Interviewer: Which surface of the target does this nanobody cover?

Designer: It covers a patch of Anaerovibrio flavodoxin made of two helices, the edge of a beta sheet and nearby loops. Every structure and outcome here is a computed prediction, not a measurement.

Interviewer: The target sequence is: MMMGKALVAYFSVGQETAKVAKMVAGVEHADLFEIVPSVPYKPGDMEWLSKTSRVTIEQKDYFCRPKMAVPLANAGDYDTIFFGFPIWMFDAPKIIYTFLESFSLQGKTLVPFATSGGSGRRETEKKLQEYFRDKPVKLLPLFELNGMSRQDVFDWHKKLVF

The starting binder is: EVKLVESGGGLVQPGGSLRLSCAASGFTGPPDYMAWYRQTPGKQRDLVADIDDGGSPLYGDSVKGRFTISRDNTKNTVYLQMNSLKPEDTAVYYCTALADVPGLRGLLENSWGQGTQVTVSS

Predicted complex (target, then binder):
Amino acid sequence: MMMGKALVAYFSVGQETAKVAKMVAGVEHADLFEIVPSVPYKPGDMEWLSKTSRVTIEQKDYFCRPKMAVPLANAGDYDTIFFGFPIWMFDAPKIIYTFLESFSLQGKTLVPFATSGGSGRRETEKKLQEYFRDKPVKLLPLFELNGMSRQDVFDWHKKLVF
Amino acid sequence: EVKLVESGGGLVQPGGSLRLSCAASGFTGPPDYMAWYRQTPGKQRDLVADIDDGGSPLYGDSVKGRFTISRDNTKNTVYLQMNSLKPEDTAVYYCTALADVPGLRGLLENSWGQGTQVTVSS
Repeated sequence: MMMGKALVAYFSVGQETAKVAKMVAGVEHADLFEIVPSVPYKPGDMEWLSKTSRVTIEQKDYFCRPKMAVPLANAGDYDTIFFGFPIWMFDAPKIIYTFLESFSLQGKTLVPFATSGGSGRRETEKKLQEYFRDKPVKLLPLFELNGMSRQDVFDWHKKLVF
Repeated sequence: EVKLVESGGGLVQPGGSLRLSCAASGFTGPPDYMAWYRQTPGKQRDLVADIDDGGSPLYGDSVKGRFTISRDNTKNTVYLQMNSLKPEDTAVYYCTALADVPGLRGLLENSWGQGTQVTVSS
């Protein structure tokens, strides 16, 4: 009966990442956690052609860790963590790193997924691989799940190898 | 306390029908998803069907066309109508729900019932 607990965590500004994350949680029979910044992003913050927008400043600062509004409780209960996000400037949003640094990663399997339509996936995957290189985790490839239906997510889930 | 209570299992002949019910309680609001999983001895639990809070269903390939999932949000209850039952449908059927629970801020929990046995045999 008992299987290892799984979590799906996600950061979403619109609804696209949130929709996919809920579908993944359903097919993985996992708990679901929204990564919520303590200071919400506004439309003006998202002007990535601007050198002074919040997103541009954050994504160019290697050490930026925007604060989360609510911490993940009982992170030790999860052996597998899916984490989903839109790709920002060929990286995960910096709040994803806040989340990853907020609990012990020891022995966990990490399954990243993006909802960007494929642009910047390879570069983002490289950054995640470098970030986790010396950490005691199993990192799966960065999956692109943008635009997937519930059936597509179910079919994808069946092909996962841990 | 969150509870999921399955009922309606039993022994049925091939080609027969059963209807499973699962009553959910202890959630702070209606679940985002409710689902049925099944498990045969020695195997992992497989998704049979799920249904979102808007009533949109998803079915596993082996049950599509034979099983129907539905939910009553006023009772937080999910149903599984199983028609044209086959011996390979024999399993323990588990109800699940993904929802907010008291005391778990920012986290939706995927809760499981105790299961109900369905046996399809002549």

Numbering sequentially along each chain, with no antibody scheme, what meets what?

Designer: On the helices, binder Asp32 pairs with target Lys22, binder Asp50 and Asp52 with target Arg150, and binder Asp61 with target Lys158. The binder's CDR3 loop runs past target His29 and along the strand from Asp31 to Glu34.

Interviewer: What does G106I+L108Y do in CDR3?

Designer: Binder Gly106 only brushes that strand, while Leu108 rests against target Leu32 and shares a backbone hydrogen bond with it. Predicted affinity is lower, so the start remains the working design. Ile106 reaches target Phe33, but Tyr108 loses the hold on Leu32, and binder Asn110 loses its bond to target His29. A loosened strand pairing may be responsible, though neither edit is isolated.

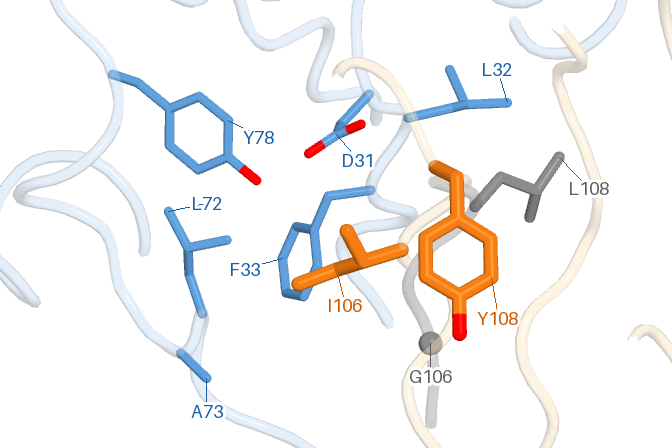
G106I+L108Y near target Asp31, Leu32 and Phe33, with the old binder laid onto the new pose, old side chains gray, new ones orange and target residues blue. Each close-up shows one of several predicted models, with close polar atoms joined by dashes; the text follows the consensus of the predictions, so the two can differ.

Interviewer: And N110A, further along the loop?

Designer: Binder Asn110 lies against target His29 and Ala30, bonding to the His29 backbone and, through its own backbone, to target Asp31. This mutant has far lower predicted affinity. Alanine keeps the His29 contact and Asp31 bond but lacks the side-chain bond, and binder Tyr33 shifts from target Lys22 to Gly26. Those changes may matter in this particular sequence.

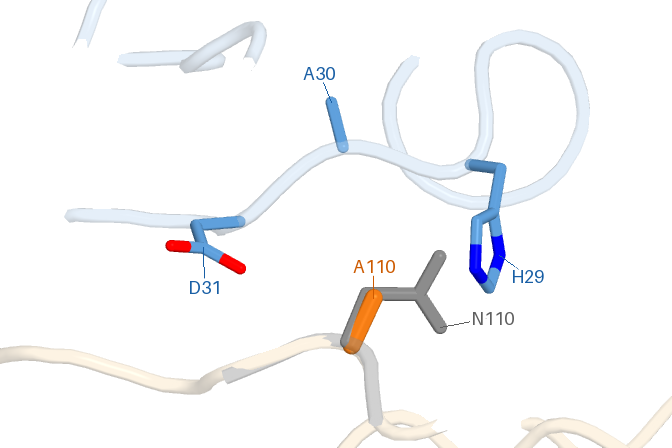
N110A beside target His29, Ala30 and Asp31.

Interviewer: What about N110P?

Designer: It replaces the same asparagine, with its bonds to target His29 and Asp31. Predicted affinity is again far lower, and no reliable pose emerges. Proline has no backbone NH to donate and restricts the chain, either of which could disturb the approach to Asp31.

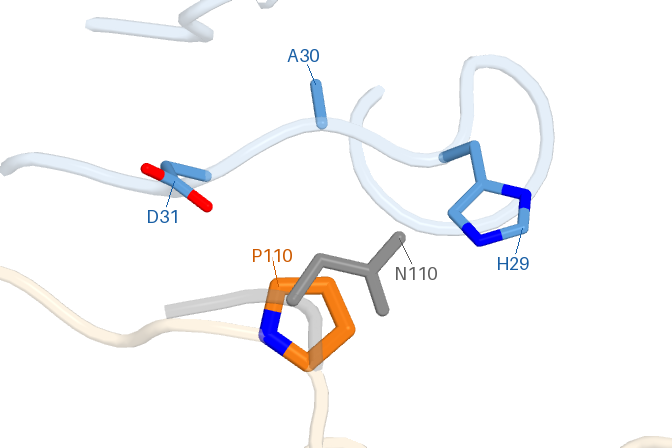
N110P with target His29, Ala30 and Asp31.

Interviewer: How does I51P fare in CDR2?

Designer: Binder Ile51 hardly reaches target Arg150. Predicted affinity is about the same, and the edit is not kept. Pro51 makes a backbone bond to Arg150, perhaps offsetting the contacts that binder Tyr33, Ser56 and Asp61 lose with target Lys22, Arg150 and Lys158, respectively.

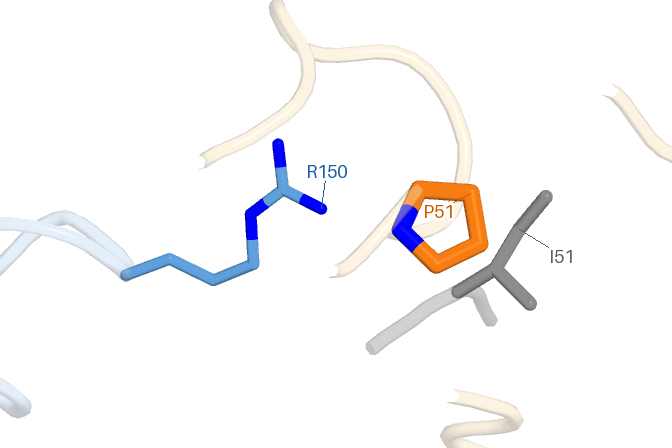
I51P next to target Arg150.

Interviewer: What happens with R105I+G106W?

Designer: In CDR3, Arg105 grazes target Val70, and Gly106 skims target Leu32, Phe33 and Glu34. The pair gives far lower predicted affinity. The binder cannot be placed with confidence, so there are no new contacts to read. Tryptophan may be too bulky here, but removing the arginine could also contribute.

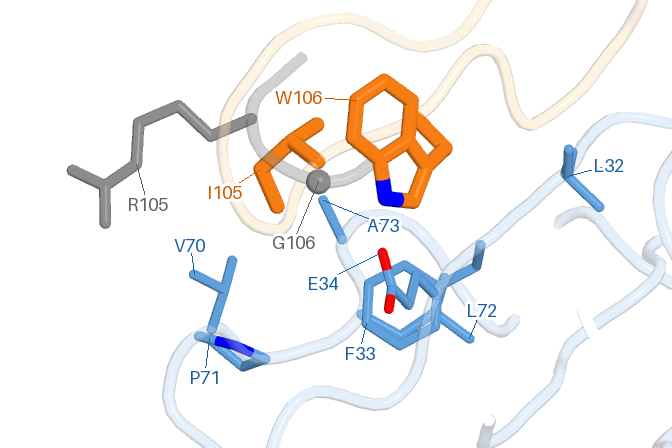
R105I+G106W laid onto the earlier design's pose, near target Leu32, Phe33, Glu34 and Val70.

Interviewer: And E109L?

Designer: Binder Glu109, in CDR3, has only glancing contact with target Lys5 and Asp31. Predicted affinity is higher, and this mutant becomes the working design. Leu109 also scarcely meets Asp31, so the contacts do not explain the gain. Removing a negative charge near that aspartate is one possibility.

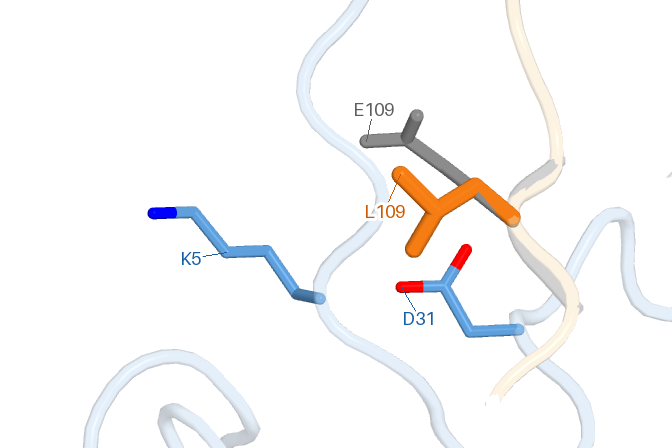
E109L near target Lys5 and Asp31.

Interviewer: With Leu109 in place, what does S56W+L58Y do?

Designer: In CDR2, the Ser56 backbone bonds to target Arg150, and Leu58 lies across target Arg150, Gln151 and Phe154. Predicted affinity hardly moves, so the working design stands. Trp56 keeps the backbone bond, while Tyr58 gains a hydrogen bond to Gln151 but leaves Phe154. Bonds around target His29 also rearrange, and the whole looks like an even trade.

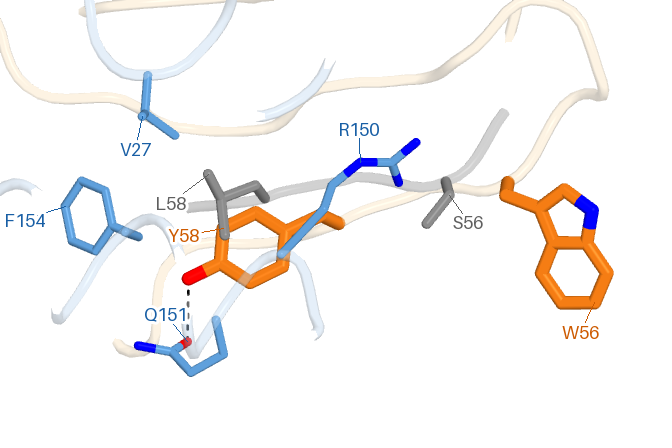
S56W+L58Y with target Arg150, Gln151 and Phe154.

Interviewer: What about N110R?

Designer: Binder Asn110 still bonds to target Asp31 and the backbone of target His29. Arginine gives lower predicted affinity. It keeps the Asp31 bond, but its side chain now bonds to the backbone of target Ala25, and binder Tyr33 comes away from target Lys22 and Arg150. The longer side chain may disturb the fit against the helices.

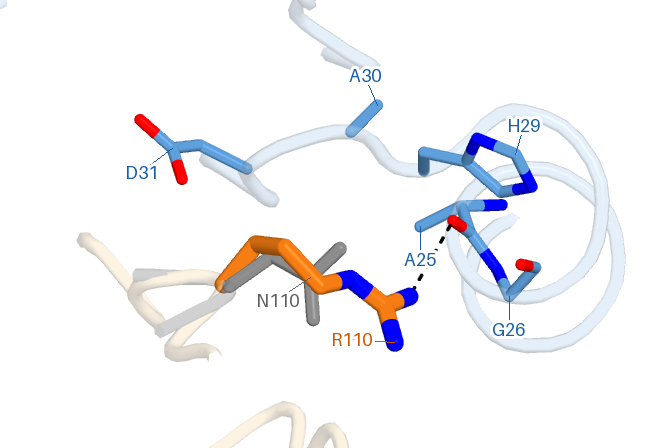
N110R among target Ala25, His29 and Asp31.

Interviewer: How does D32L+G106N turn out?

Designer: Binder Asp32, in CDR1, forms a salt bridge with target Lys22, and binder Gly106 now pairs backbone to backbone with target Glu34. Predicted affinity is higher, and both edits join the working design. Binder Leu32 still leans on Lys22, without the charge pairing. Asn106 keeps its backbone bond, adds a side-chain bond to the Glu34 backbone, and nestles against target Phe33 and Val70. That fuller grip is a plausible cause, but the edits share the credit.

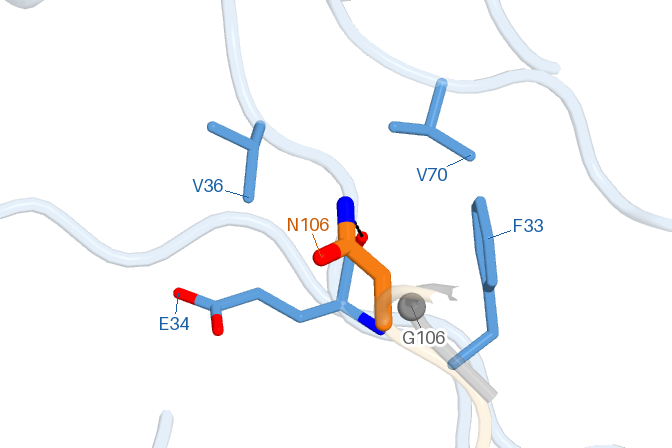
G106N with target Phe33, Glu34 and Val70.

Interviewer: And D50W, in CDR2?

Designer: Binder Asp50 makes a salt bridge with target Arg150. Predicted affinity is essentially unchanged, and aspartate stays. Trp50 lies against target Gly26 and Arg150, while bonds around target His29 reshuffle. The ring's broad surface may make up for the lost charge pair.

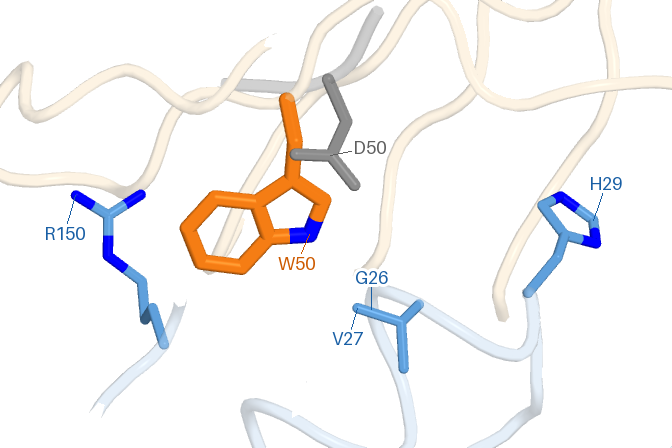
D50W near target Gly26, His29 and Arg150.

Interviewer: What comes of P31I+N110P?

Designer: Binder Pro31, in CDR1, has no lasting target contact, whereas Asn110 bonds to target His29 and Asp31. The result is far lower predicted affinity. Ile31 makes no steady contact either, and Pro110 gives up those bonds, touching only target Ala30. Since N110P also does badly alone, it is the likelier cause.

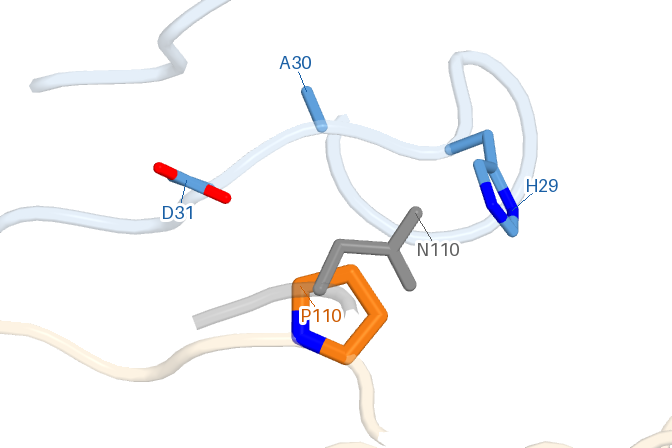
N110P beside target His29, Ala30 and Asp31.

Interviewer: What does N110A do in the present working design?

Designer: Binder Asn110 again sits on target His29, bonded to its backbone and to target Asp31. This time predicted affinity is higher, and the edit is carried forward. Ala110 keeps the Asp31 bond and fits against target His29 and Ala30. Binder Thr96 now touches His29 and the binder's Ser111 backbone bonds to it, though binder Tyr37 loses its bond there. With D32L+G106N+E109L present, a small side chain may let the loop settle differently. The same edit is costly in the starting sequence, so its effect depends on the rest of the binder.

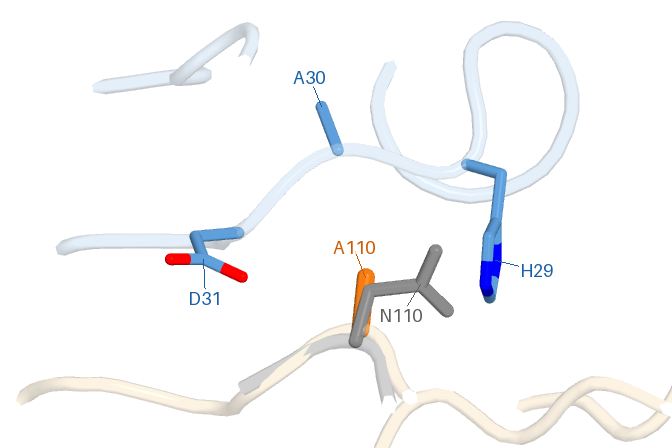
N110A with target His29, Ala30 and Asp31.

Interviewer: And S56Q?

Designer: Binder Ser56 bonds to target Arg150 through both backbone and side chain. Predicted affinity stays level, and serine is retained. Gln56 keeps only the backbone bond, suggesting that the serine hydroxyl adds little.

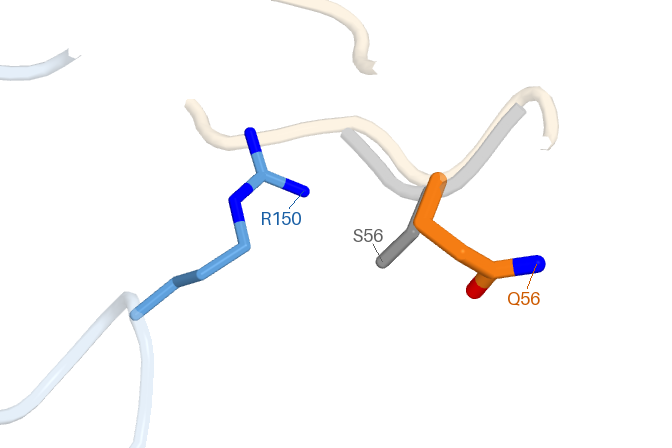
S56Q next to target Arg150.

Interviewer: How about A97Q+R105L?

Designer: In CDR3, Ala97 lightly touches target His29, and Arg105 rests on target Val70. Predicted affinity comes out lower. Leu105 preserves the Val70 contact, but Gln97 finds no steady partner, and binder Ser111 loses its bond to His29. Crowding at the loop's base is possible, although the two edits are not separated.

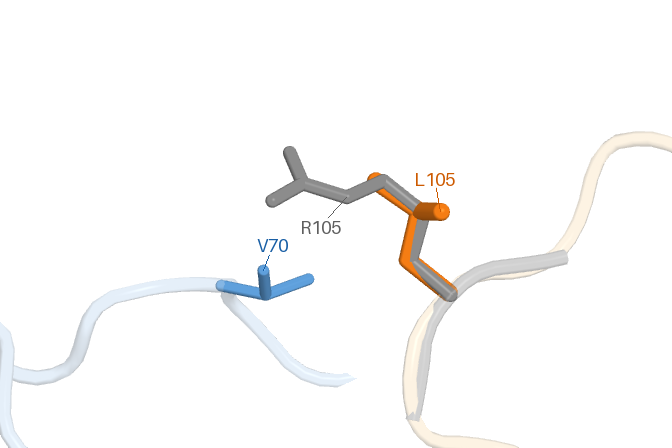
R105L beside target Val70.

Interviewer: What does I51Q do?

Designer: Binder Ile51 makes only marginal contact with target Arg150. With glutamine, predicted affinity is lower. Gln51 has no stable target contact, and binder Tyr33, Ser56 and Asp61 lose contacts on the helices, while binder Leu98 gains one with target Leu32. I51P has the same losses without a penalty in the starting sequence, so they do not fully explain this result.

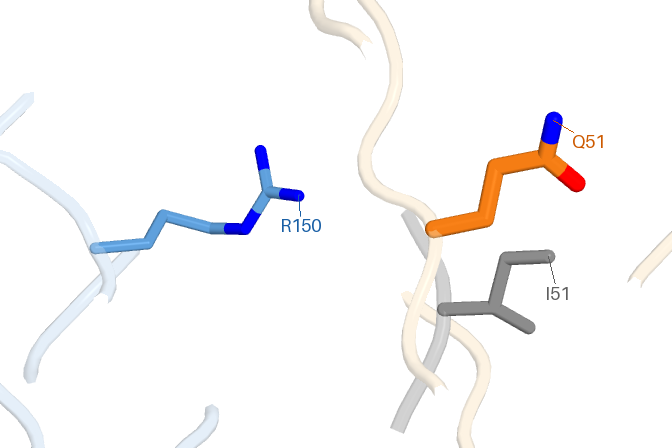
I51Q near target Arg150.

Interviewer: And A97H?

Designer: Binder Ala97 just brushes target His29. This mutant has lower predicted affinity. His97 does not engage the target, and binder Ser111 loses its backbone bond to His29, though binder Trp112 gains a bond there. Both mutants with a larger residue 97 lose the Ser111 bond, which suggests that room is limited.

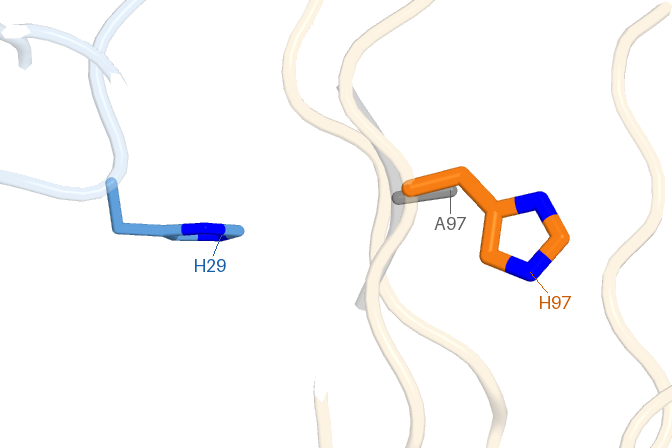
A97H beside target His29.

Interviewer: What about L109R?

Designer: Binder Leu109 sits at the fringe of target Asp31. There is no real change in predicted affinity, so leucine stays. Arg109 does form a salt bridge with Asp31, but such pairs can cost as much in displaced water as they return. With leucine and arginine comparable, avoiding a negative charge may be what counts.

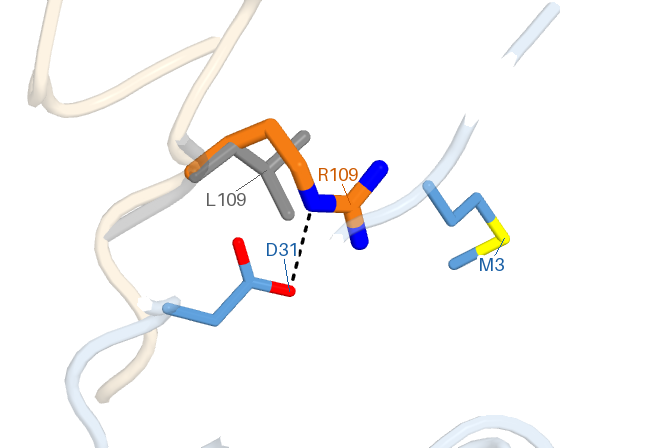
L109R with target Met3 and Asp31.

Interviewer: Which design ranks highest overall?

Designer: The one carrying D32L+G106N+E109L+N110A. Its predicted affinity is far higher than the start's, and its interface is modelled with confidence.

Its sequence is: EVKLVESGGGLVQPGGSLRLSCAASGFTGPPLYMAWYRQTPGKQRDLVADIDDGGSPLYGDSVKGRFTISRDNTKNTVYLQMNSLKPEDTAVYYCTALADVPGLRNLLLASWGQGTQVTVSS

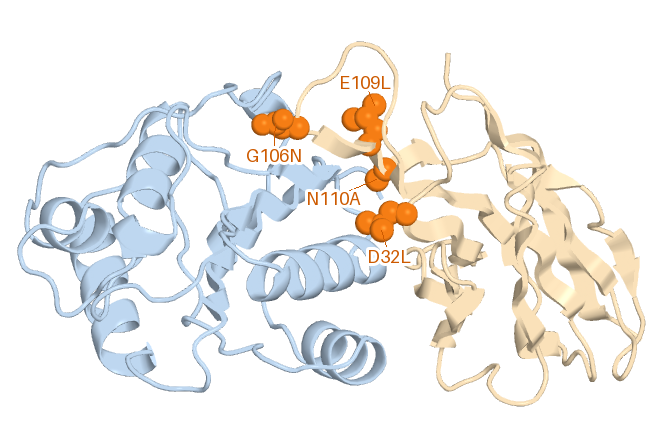
The whole final complex, with the target pale blue, the binder pale orange and the side chains of D32L+G106N+E109L+N110A as orange spheres.

Interviewer: So what does this target want from a binder?

Designer: The predictions favor a CDR3 that follows the target's strand, with backbone bonds from binder positions 106, 108 and 110 to target Glu34, Leu32 and Asp31. On the binder, they favor asparagine at 106, seen only together with leucine at 32, as well as leucine at 108 and leucine or arginine at 109. Position 110 suits a compact residue beside target His29: asparagine in the starting sequence, alanine once the other retained edits are present.

On the helices, binder Leu32 and Tyr33 cover target Lys22, binder Leu47 and Leu58 cover target Phe154, and binder aspartates pair with target Arg150 and Lys158. Binder positions 50, 56 and 58 accept aromatic side chains without a predicted gain.

The binder changes to avoid are proline or arginine at 110, glutamate at 109, glutamine at 51 and larger residues at 97. Bulky hydrophobic residues at 106 also look unfavorable, though they appear only alongside other edits.